A small binder for a SpaA-like prealbumin fold domain

A phenylalanine sits on a loop of this target, offering an aromatic ring beside strands dotted with lysines and arginine. That is our site, on a SpaA-like prealbumin fold domain-containing protein from Cytophagales. Every structure and binding effect here comes from computation, and none from measurement.

The target: MSFANFSFTNTDRTDDQIFNTNLKLTVLDEMGNPVEGATIKLYENEEDYNASENHIKEVFKTDKRGRVTIKDLDAEKYFVNVEKGDLNNYMTGNIVGPLENAKLNKANIIIN

Our starting binder, 78 residues long: QFYIDELNFGKPFSLEKQRGDYIYRLEFHKEDDDVEVDIYATDVKTGVEVEVDEVDFESEEELKEQLPDLFEKYFGLQ

Modelled complex:
């Protein structure tokens, strides 16, 4: 496979660039298949996660490739609830991070 | 502008440009009608490349509408 790459070199100015801290989640079943339409809620702490209260941002849903990108987060640990029908992540892992600052972080969530 | 025509090859490709202390690289992927743009920044002093974002579009038409904003944001083009 060949990539067509075009490069432009222009150093007009120096920027103090600060990148957002972003998180790309991929939801898979135990067979490794991506899960479309899974519901994702993100929590800042275990207490809120256990109570199913005060999720941050909106409720997310995975796309047709089982993915969602959550933007503008902090370099913190998060608790995540993922559900699709009867499948969930209760026994397969609910902690993501701590995130690395100023990059696109990536994690897989298994539901069963 | 002519870069939009390259998307119609159906193969991934990249555009990159240095802006200040970083070289930004936009990597375009097309699956069916969807286009995913992966965004990388390379620190010119260290040579370390890090993926900093990605943006998804539901069609080439949506990409064409938003591409000027992407170019302005990462490449500084108008």
């Amino acid at each position: 496979m060949s990539f067509a790459n075009f490069s432009f070199t222009n150093t007009d100015r120096t920027d103090d660039q600060i990148f957002n801290t972003n998180l790309k989640l991929t939801v898979l079943d135990e067979m490794g298949n991506p899960v479309e339409g899974a519901t994702i809620k993100l929590y800042e702490n275990e207490e809120d996660y256990n109570a199913s209260e005060n999720h941050i941002k909106e409720v997310f849903k995975t796309d047709k490739r089982g993915r969602v990108t959550i933007k503008d987060l902090d370099a913190e640990k998060y608790f995540v609830n993922v559900e699709k029908g009867d499948l969930n992540n209760y026994m397969t892992g609910n902690i993501v991070g701590p995130l690395e600052n100023a990059k696109l972080n990536k994690a897989n969530i298994i539901i069963n | 502008q002519f870069y939009i025509d390259e998307l119609n090859f159906g193969k991934p490709f990249s555009l990159e440009k240095q802006r200040g202390d970083y070289i930004y690289r936009l990597e375009f992927h097309k699956e069916d009608d969807d286009v995913e743009v992966d965004i990388y920044a390379t620190d010119v002093k260290t040579g370390v490349e890090v993926e900093v974002d990605e943006v998804d579009f539901e069609s080439e038409e949506e990409l064409k509408e938003q591409l000027p904003d992407l170019f302005e944001k990462y490449f500084g083009l108008q």

That phenylalanine is the target's F19, and the binder's Y22, Y24, A41 and V52 gather around it. The binder's fourth strand runs along the target's L104, while its acidic side chains reach toward the target's positive charges. Each round mutates the best binder so far, which we call the baseline, and a variant replaces it only by doing better.

We begin with E6M+E51R, which is predicted to associate with the target far less readily than the baseline. The binder's E6, in a loop, has no steady contact. Its E51, on strand four, makes a backbone hydrogen bond to the target's L104, rests against that leucine and forms a salt bridge with K106. The variant has no reliable pose. Arginine facing lysine is a plausible cause, but this pair cannot separate the mutations.

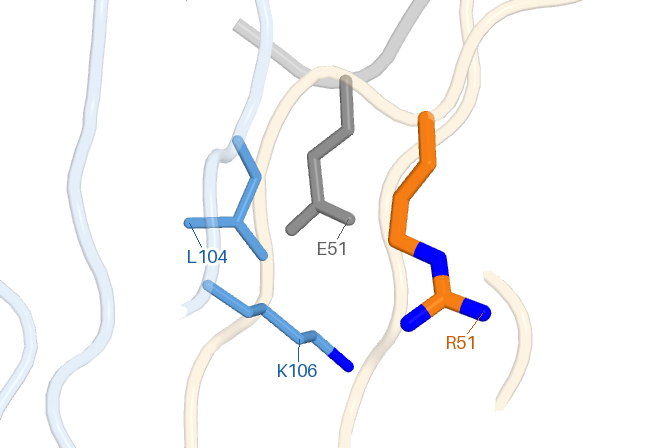
E51R beside the target's L104 and K106, with the old side chain gray, the new one orange and target residues blue, as in all close-ups. Each close-up shows one of several predicted models, with close polar atoms joined by dashes; the description keeps to bonds found in a majority of the models.

In round two, L15F+Q18L shows essentially unchanged predicted binding. Both positions lie on the binder's first strand and make no lasting contact before or after, so the added hydrophobic surface apparently finds no partner.

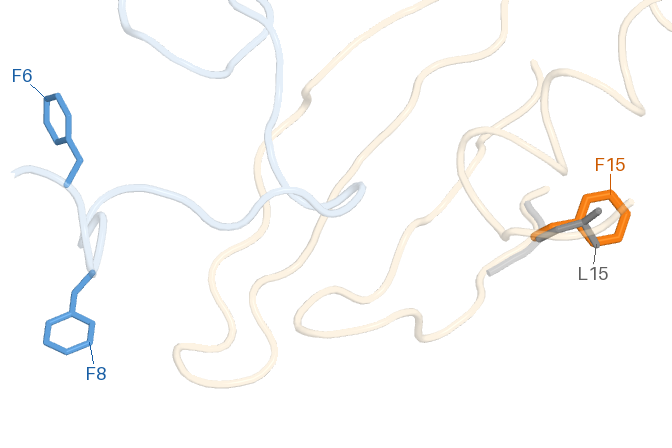
L15F with the target's F6 and F8.

With Q18M+V50I, modelled binding holds. The binder's residue 18 stays out of contact, while residue 50, on strand four, moves from the target's K103 to F19 as the pose shifts. The binder's E54 trades its backbone hydrogen bond to the target's K71 for a salt bridge with K106, and the binder's L67 and F71 meet the target's F6 and F8. The rearrangement brings no net gain.

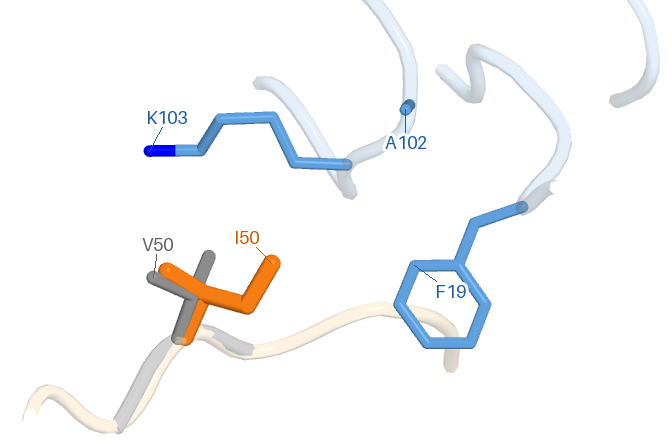
V50I near the target's F19, A102 and K103, with the old binder overlaid on the new pose.

Next comes P12Q, expected to associate about as readily as the baseline. Neither proline nor glutamine keeps hold of the target from this binder loop.

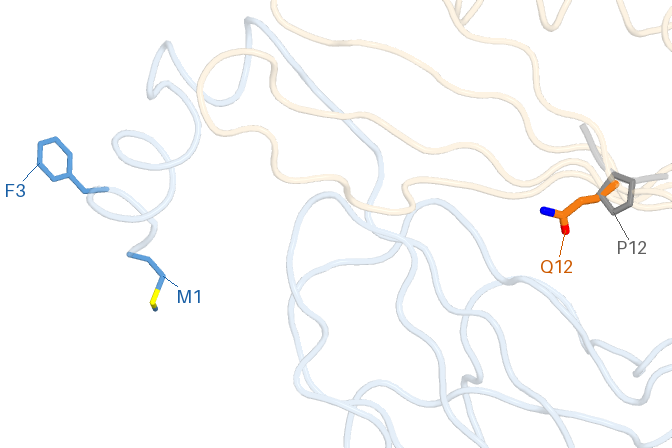
P12Q with the target's M1 and F3.

The E36K variant shows reduced binding in the prediction. On the binder's third strand, glutamate forms a salt bridge with the target's K24. Lysine gives that up and lands near the target's R67, and the pose shifts. The lost attraction, the new repulsion or both could be responsible.

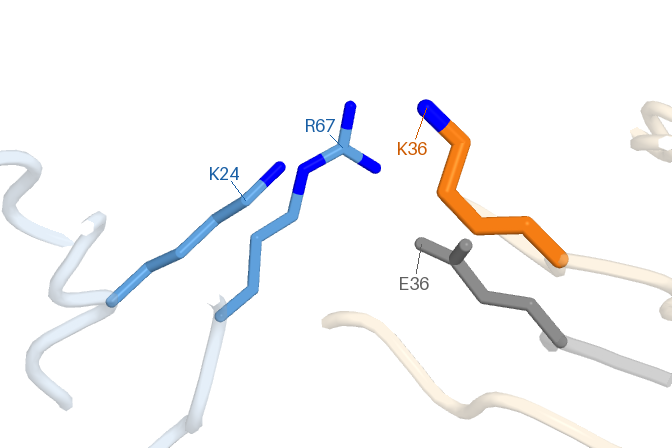
E36K with the target's K24 and R67.

With E16V+Y24F, computed binding worsens. The binder's residue 16 has no steady partner either way. On strand two, its Y24 touches the target's F19 and hydrogen-bonds to Q17; phenylalanine lies against both but lacks the hydroxyl for that bond. The pose moves, and the binder's E54 again swaps the target's K71 for K106. We cannot assign the loss to either mutation alone.

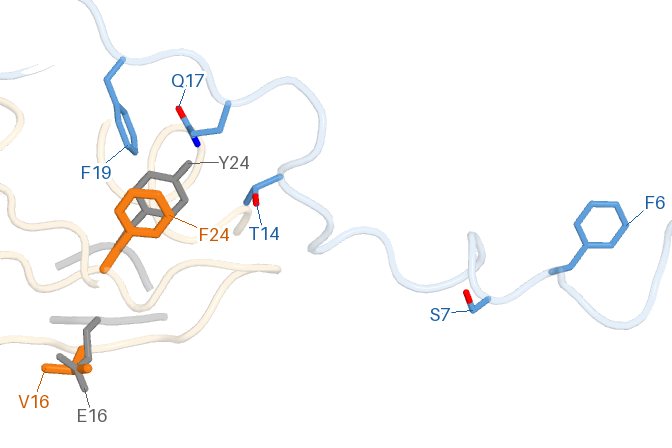
Y24F and E16V with the target's F6, S7, T14, Q17 and F19.

In round seven, A41L is predicted to associate about as well as the baseline. Leucine on strand three touches the target's F19, as alanine does, but the pose shifts and the binder's Y22 loses that ring. The extra bulk seems to displace one contact as it supplies another.

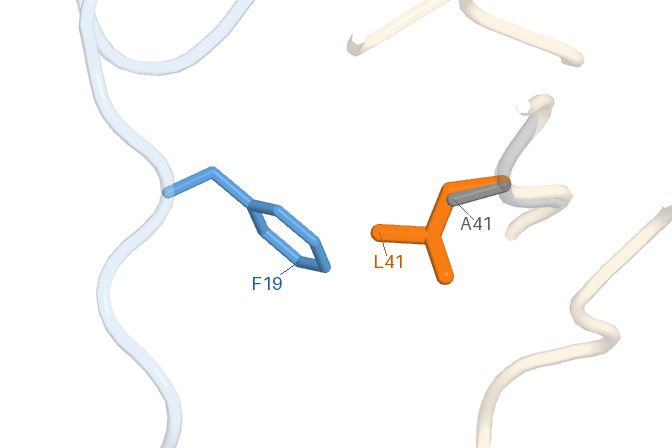
A41L at the target's F19, with the old binder overlaid on the new pose.

E31A shows much the same modelled binding. The glutamate on strand two pairs with the target's R65, which alanine only grazes in a shifted pose. This salt bridge appears dispensable, as those exposed to water often are.

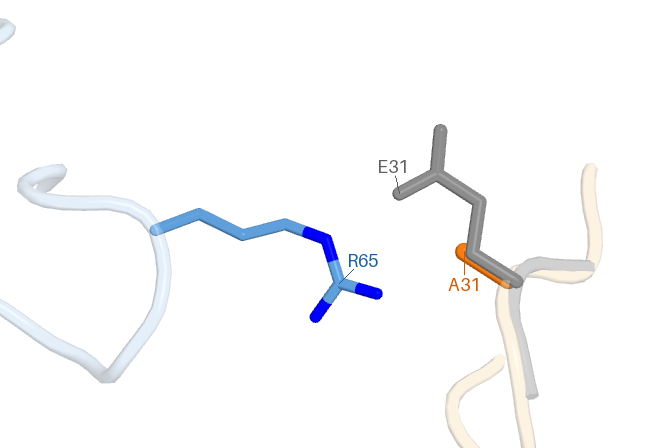
E31A at the target's R65, with the old binder overlaid on the new pose.

Predicted binding with E51W worsens. Tryptophan replaces the glutamate that engages the target's L104 and K106, and no dependable pose emerges. It adds no positive charge, so losing the acid, or crowding the paired strands, may be enough to hurt.

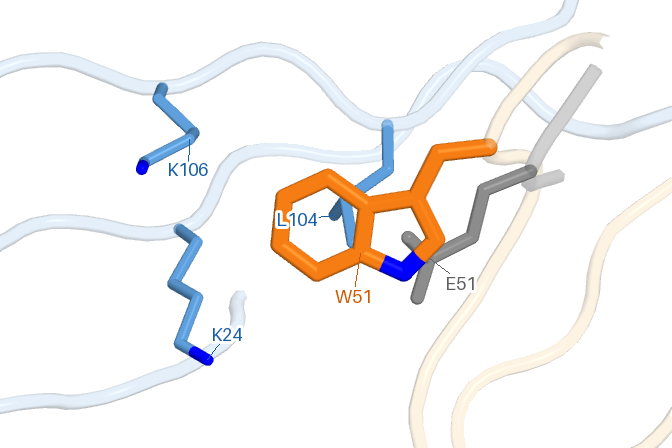
E51W with the target's K24, L104 and K106.

Round ten brings Y22V+E51P, expected to associate less readily than the baseline. Valine removes the strand-two ring that leans on the target's F19. Proline lacks both the charge for the target's K106 and the amide hydrogen used in strand pairing. Either mutation could matter, and the pose is too uncertain to tell us which.

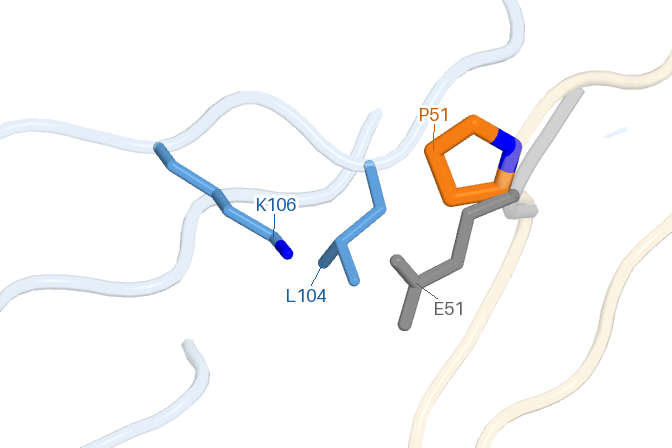
E51P with the target's L104 and K106.

E51R on its own shows greatly reduced computed binding, again without a trustworthy pose. So this mutation is enough to produce a loss like that of round one. Together with tryptophan and proline, it suggests that the position needs glutamate's charge and fit beside the target's K106 and L104.

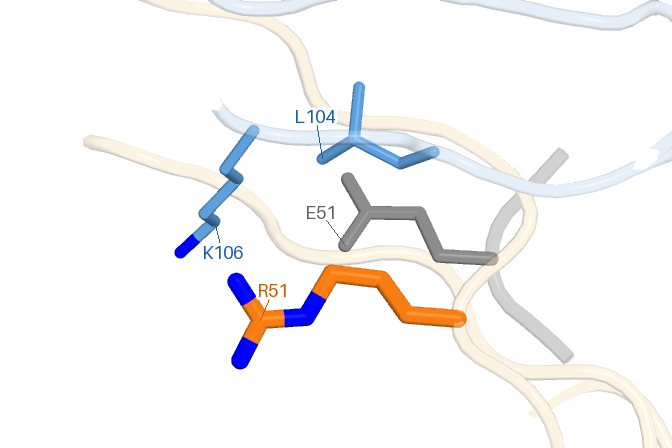
E51R alone, with the target's L104 and K106.

With E54D, predicted binding holds. The shorter acid on strand four keeps the salt bridge to the target's K24 and the packing against K24 and L104. Its hydrogen bonds to the target's T69 and K71 disappear, as does the one from the binder's V52 backbone to the target's N22. Those bonds seem to matter little here.

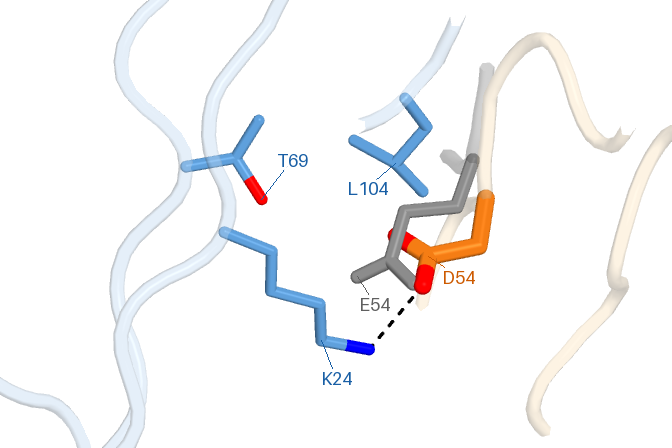
E54D with the target's K24, T69 and L104.

In round thirteen, V52I is predicted to associate more readily, and it becomes the baseline. Like valine, isoleucine touches the target's F19 and keeps the backbone hydrogen bond to N22. The partners are the same, so we can only infer that the extra carbon fills the space beside the ring better, while the branched side chain still suits a strand.

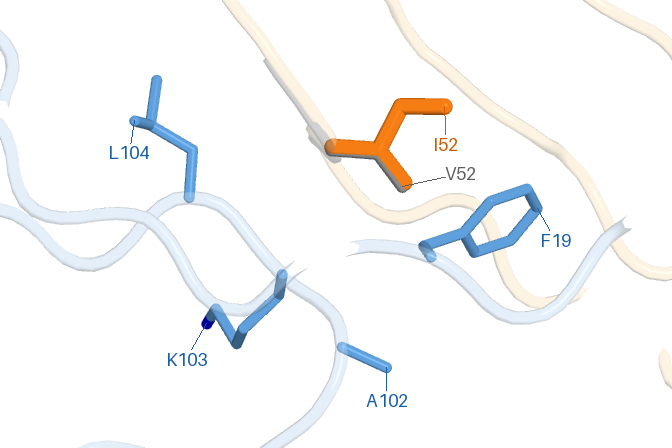
V52I among the target's F19, A102, K103 and L104, with the old binder overlaid on the new pose.

On that baseline, Y22K+E54D shows reduced modelled binding. The binder's Y22 lies against the target's Q17 and F19, whereas lysine scarcely reaches F19. Aspartate keeps the target's K24 and L104 and adds a hydrogen bond to T69, but the pose shifts and the binder's I52 loses its bond to the target's N22. Since E54D alone was tolerated earlier, losing the tyrosine is the likelier cause.

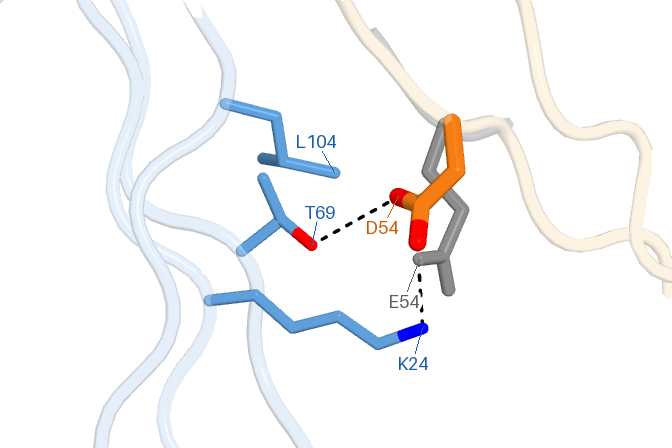
E54D with the target's K24, T69 and L104.

With E51H+E54V, computed binding worsens sharply, and no pose can be trusted. Strand four loses the acids that pair with the target's K106 and K24. That fits the other results at binder position 51, though it leaves valine's share unknown.

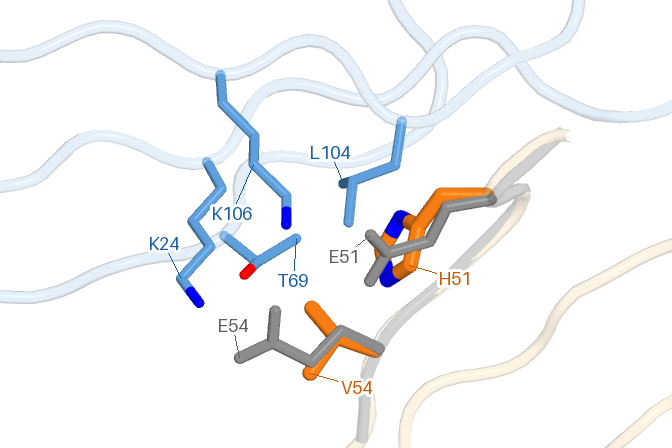
E51H and E54V with the target's K24, T69, L104 and K106, the variant overlaid on the earlier pose.

Round sixteen is D5E+K17H, expected to associate more readily, and both mutations join V52I in the baseline. The binder's loop residue 5 has no steady contact before or after. On strand one, histidine just brushes the target's N10, where lysine had no partner. As the pose shifts, the binder's Q1 and Y3 meet the target's S7 and N5, and the binder's F2 pairs its backbone with the target's F6. This may help, but the mutations' own contacts do not explain the gain.

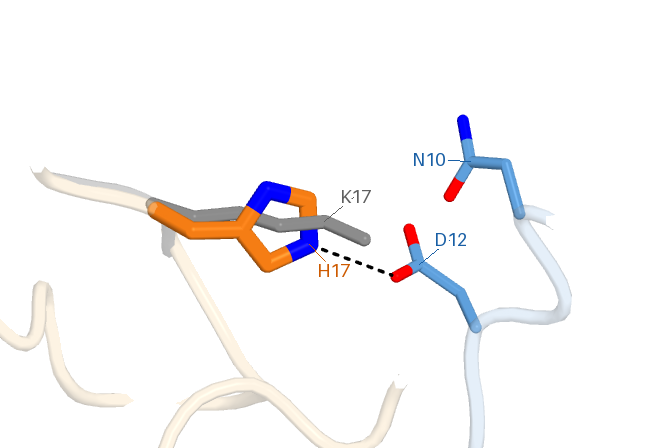
K17H near the target's N10 and D12, with the old binder overlaid on the new pose.

Y24I shows improved predicted binding and is carried forward too. Tyrosine in this baseline rests on the target's Q17 and F19; isoleucine instead meets I18, on the target's helix. In the shifted pose, the binder's I52 and R19 also reach that isoleucine, and R19 hydrogen-bonds to the backbone of the target's T14. The contacts just gained by the binder's first residues vanish. A compact branched side chain may let the sheet settle against the helix in a way that tyrosine and phenylalanine do not.

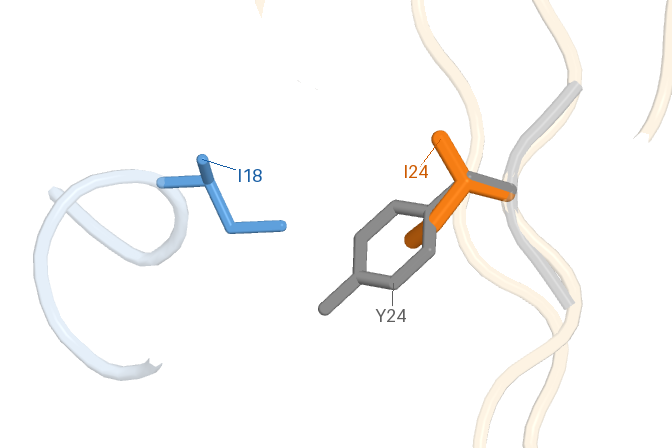
Y24I at the target's I18, with the old binder overlaid on the new pose.

With E36L, modelled binding holds, so the baseline stays. Leucine gives up the salt bridge to the target's K24 and only skims R67. The pose shifts: the binder's G76 and L77 reach the target's T11 and F8, while the binder's E54 loses its bond to the target's T69. Perhaps these changes balance, or perhaps the trouble with E36K was mainly repulsion.

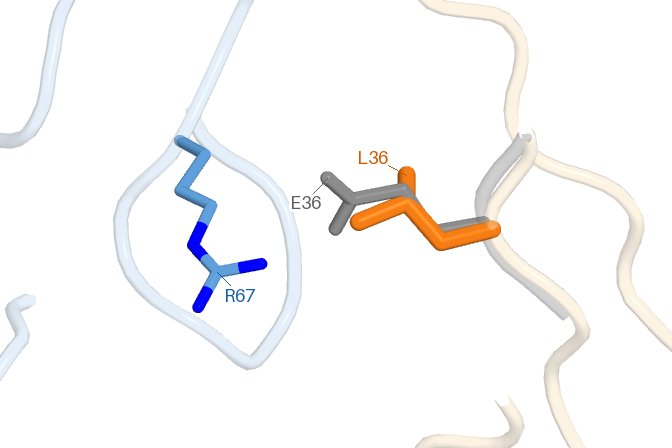
E36L near the target's R67, with the old binder overlaid on the new pose.

D34Y+D53T is predicted to associate less readily than the baseline. On strand three, tyrosine replaces a salt bridge to the target's R65 with packing there and a hydrogen bond to R67. On strand four, threonine drops the salt bridge to the target's K71 and only grazes N22, K71 and L104. The pose moves, breaking the salt bridges of the binder's E31 and E36; its E54 gains the target's L104 but loses the bond to K71. Removing both acids plausibly weakens the match to this positive surface, though neither is isolated.

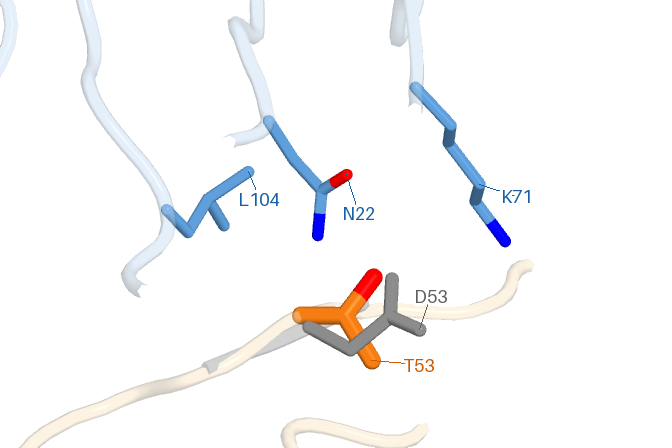
D53T near the target's N22, K71 and L104, with the old binder overlaid on the new pose.

The best design therefore carries D5E+K17H+Y24I+V52I. It has a confidently modelled interface and is predicted to bind far better than the start.

Its sequence: QFYIEELNFGKPFSLEHQRGDYIIRLEFHKEDDDVEVDIYATDVKTGVEVEIDEVDFESEEELKEQLPDLFEKYFGLQ

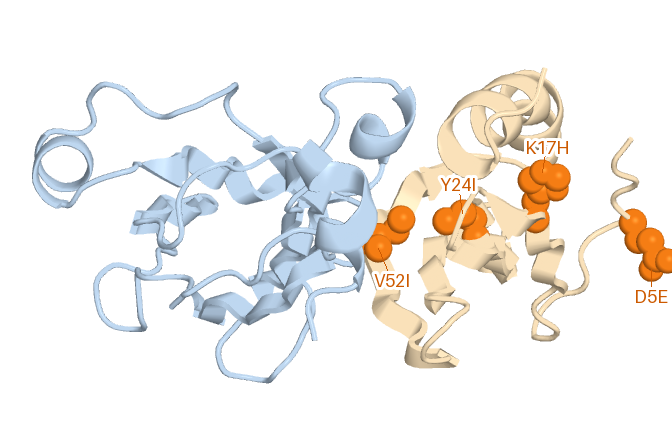
The whole final complex, with the target pale blue, the binder pale orange and side chains that differ from the start as orange spheres.

So what does this target want? The predictions favor a snug hydrophobic patch over its I18 and F19, with isoleucine at binder positions 24 and 52 and, probably, tyrosine at 22. The binder's A41 and Y74 fill out that patch, and its R19 reaches the target's T14 and D15. More bulk at binder position 41 or 50 brings no evident gain.

The predictions also favor glutamate at binder position 51, paired with the target's L104 backbone and facing K106; every variant that replaces it fares worse. Around it, they favor acids toward the target's positive charges, with either glutamate or aspartate at 54 and the aspartates at 34 and 53 not removed together. The binder's E31 and E36 can each give way to a neutral residue. What the predictions argue against is disturbing E51, or pointing a positive charge at this already positive face from position 36.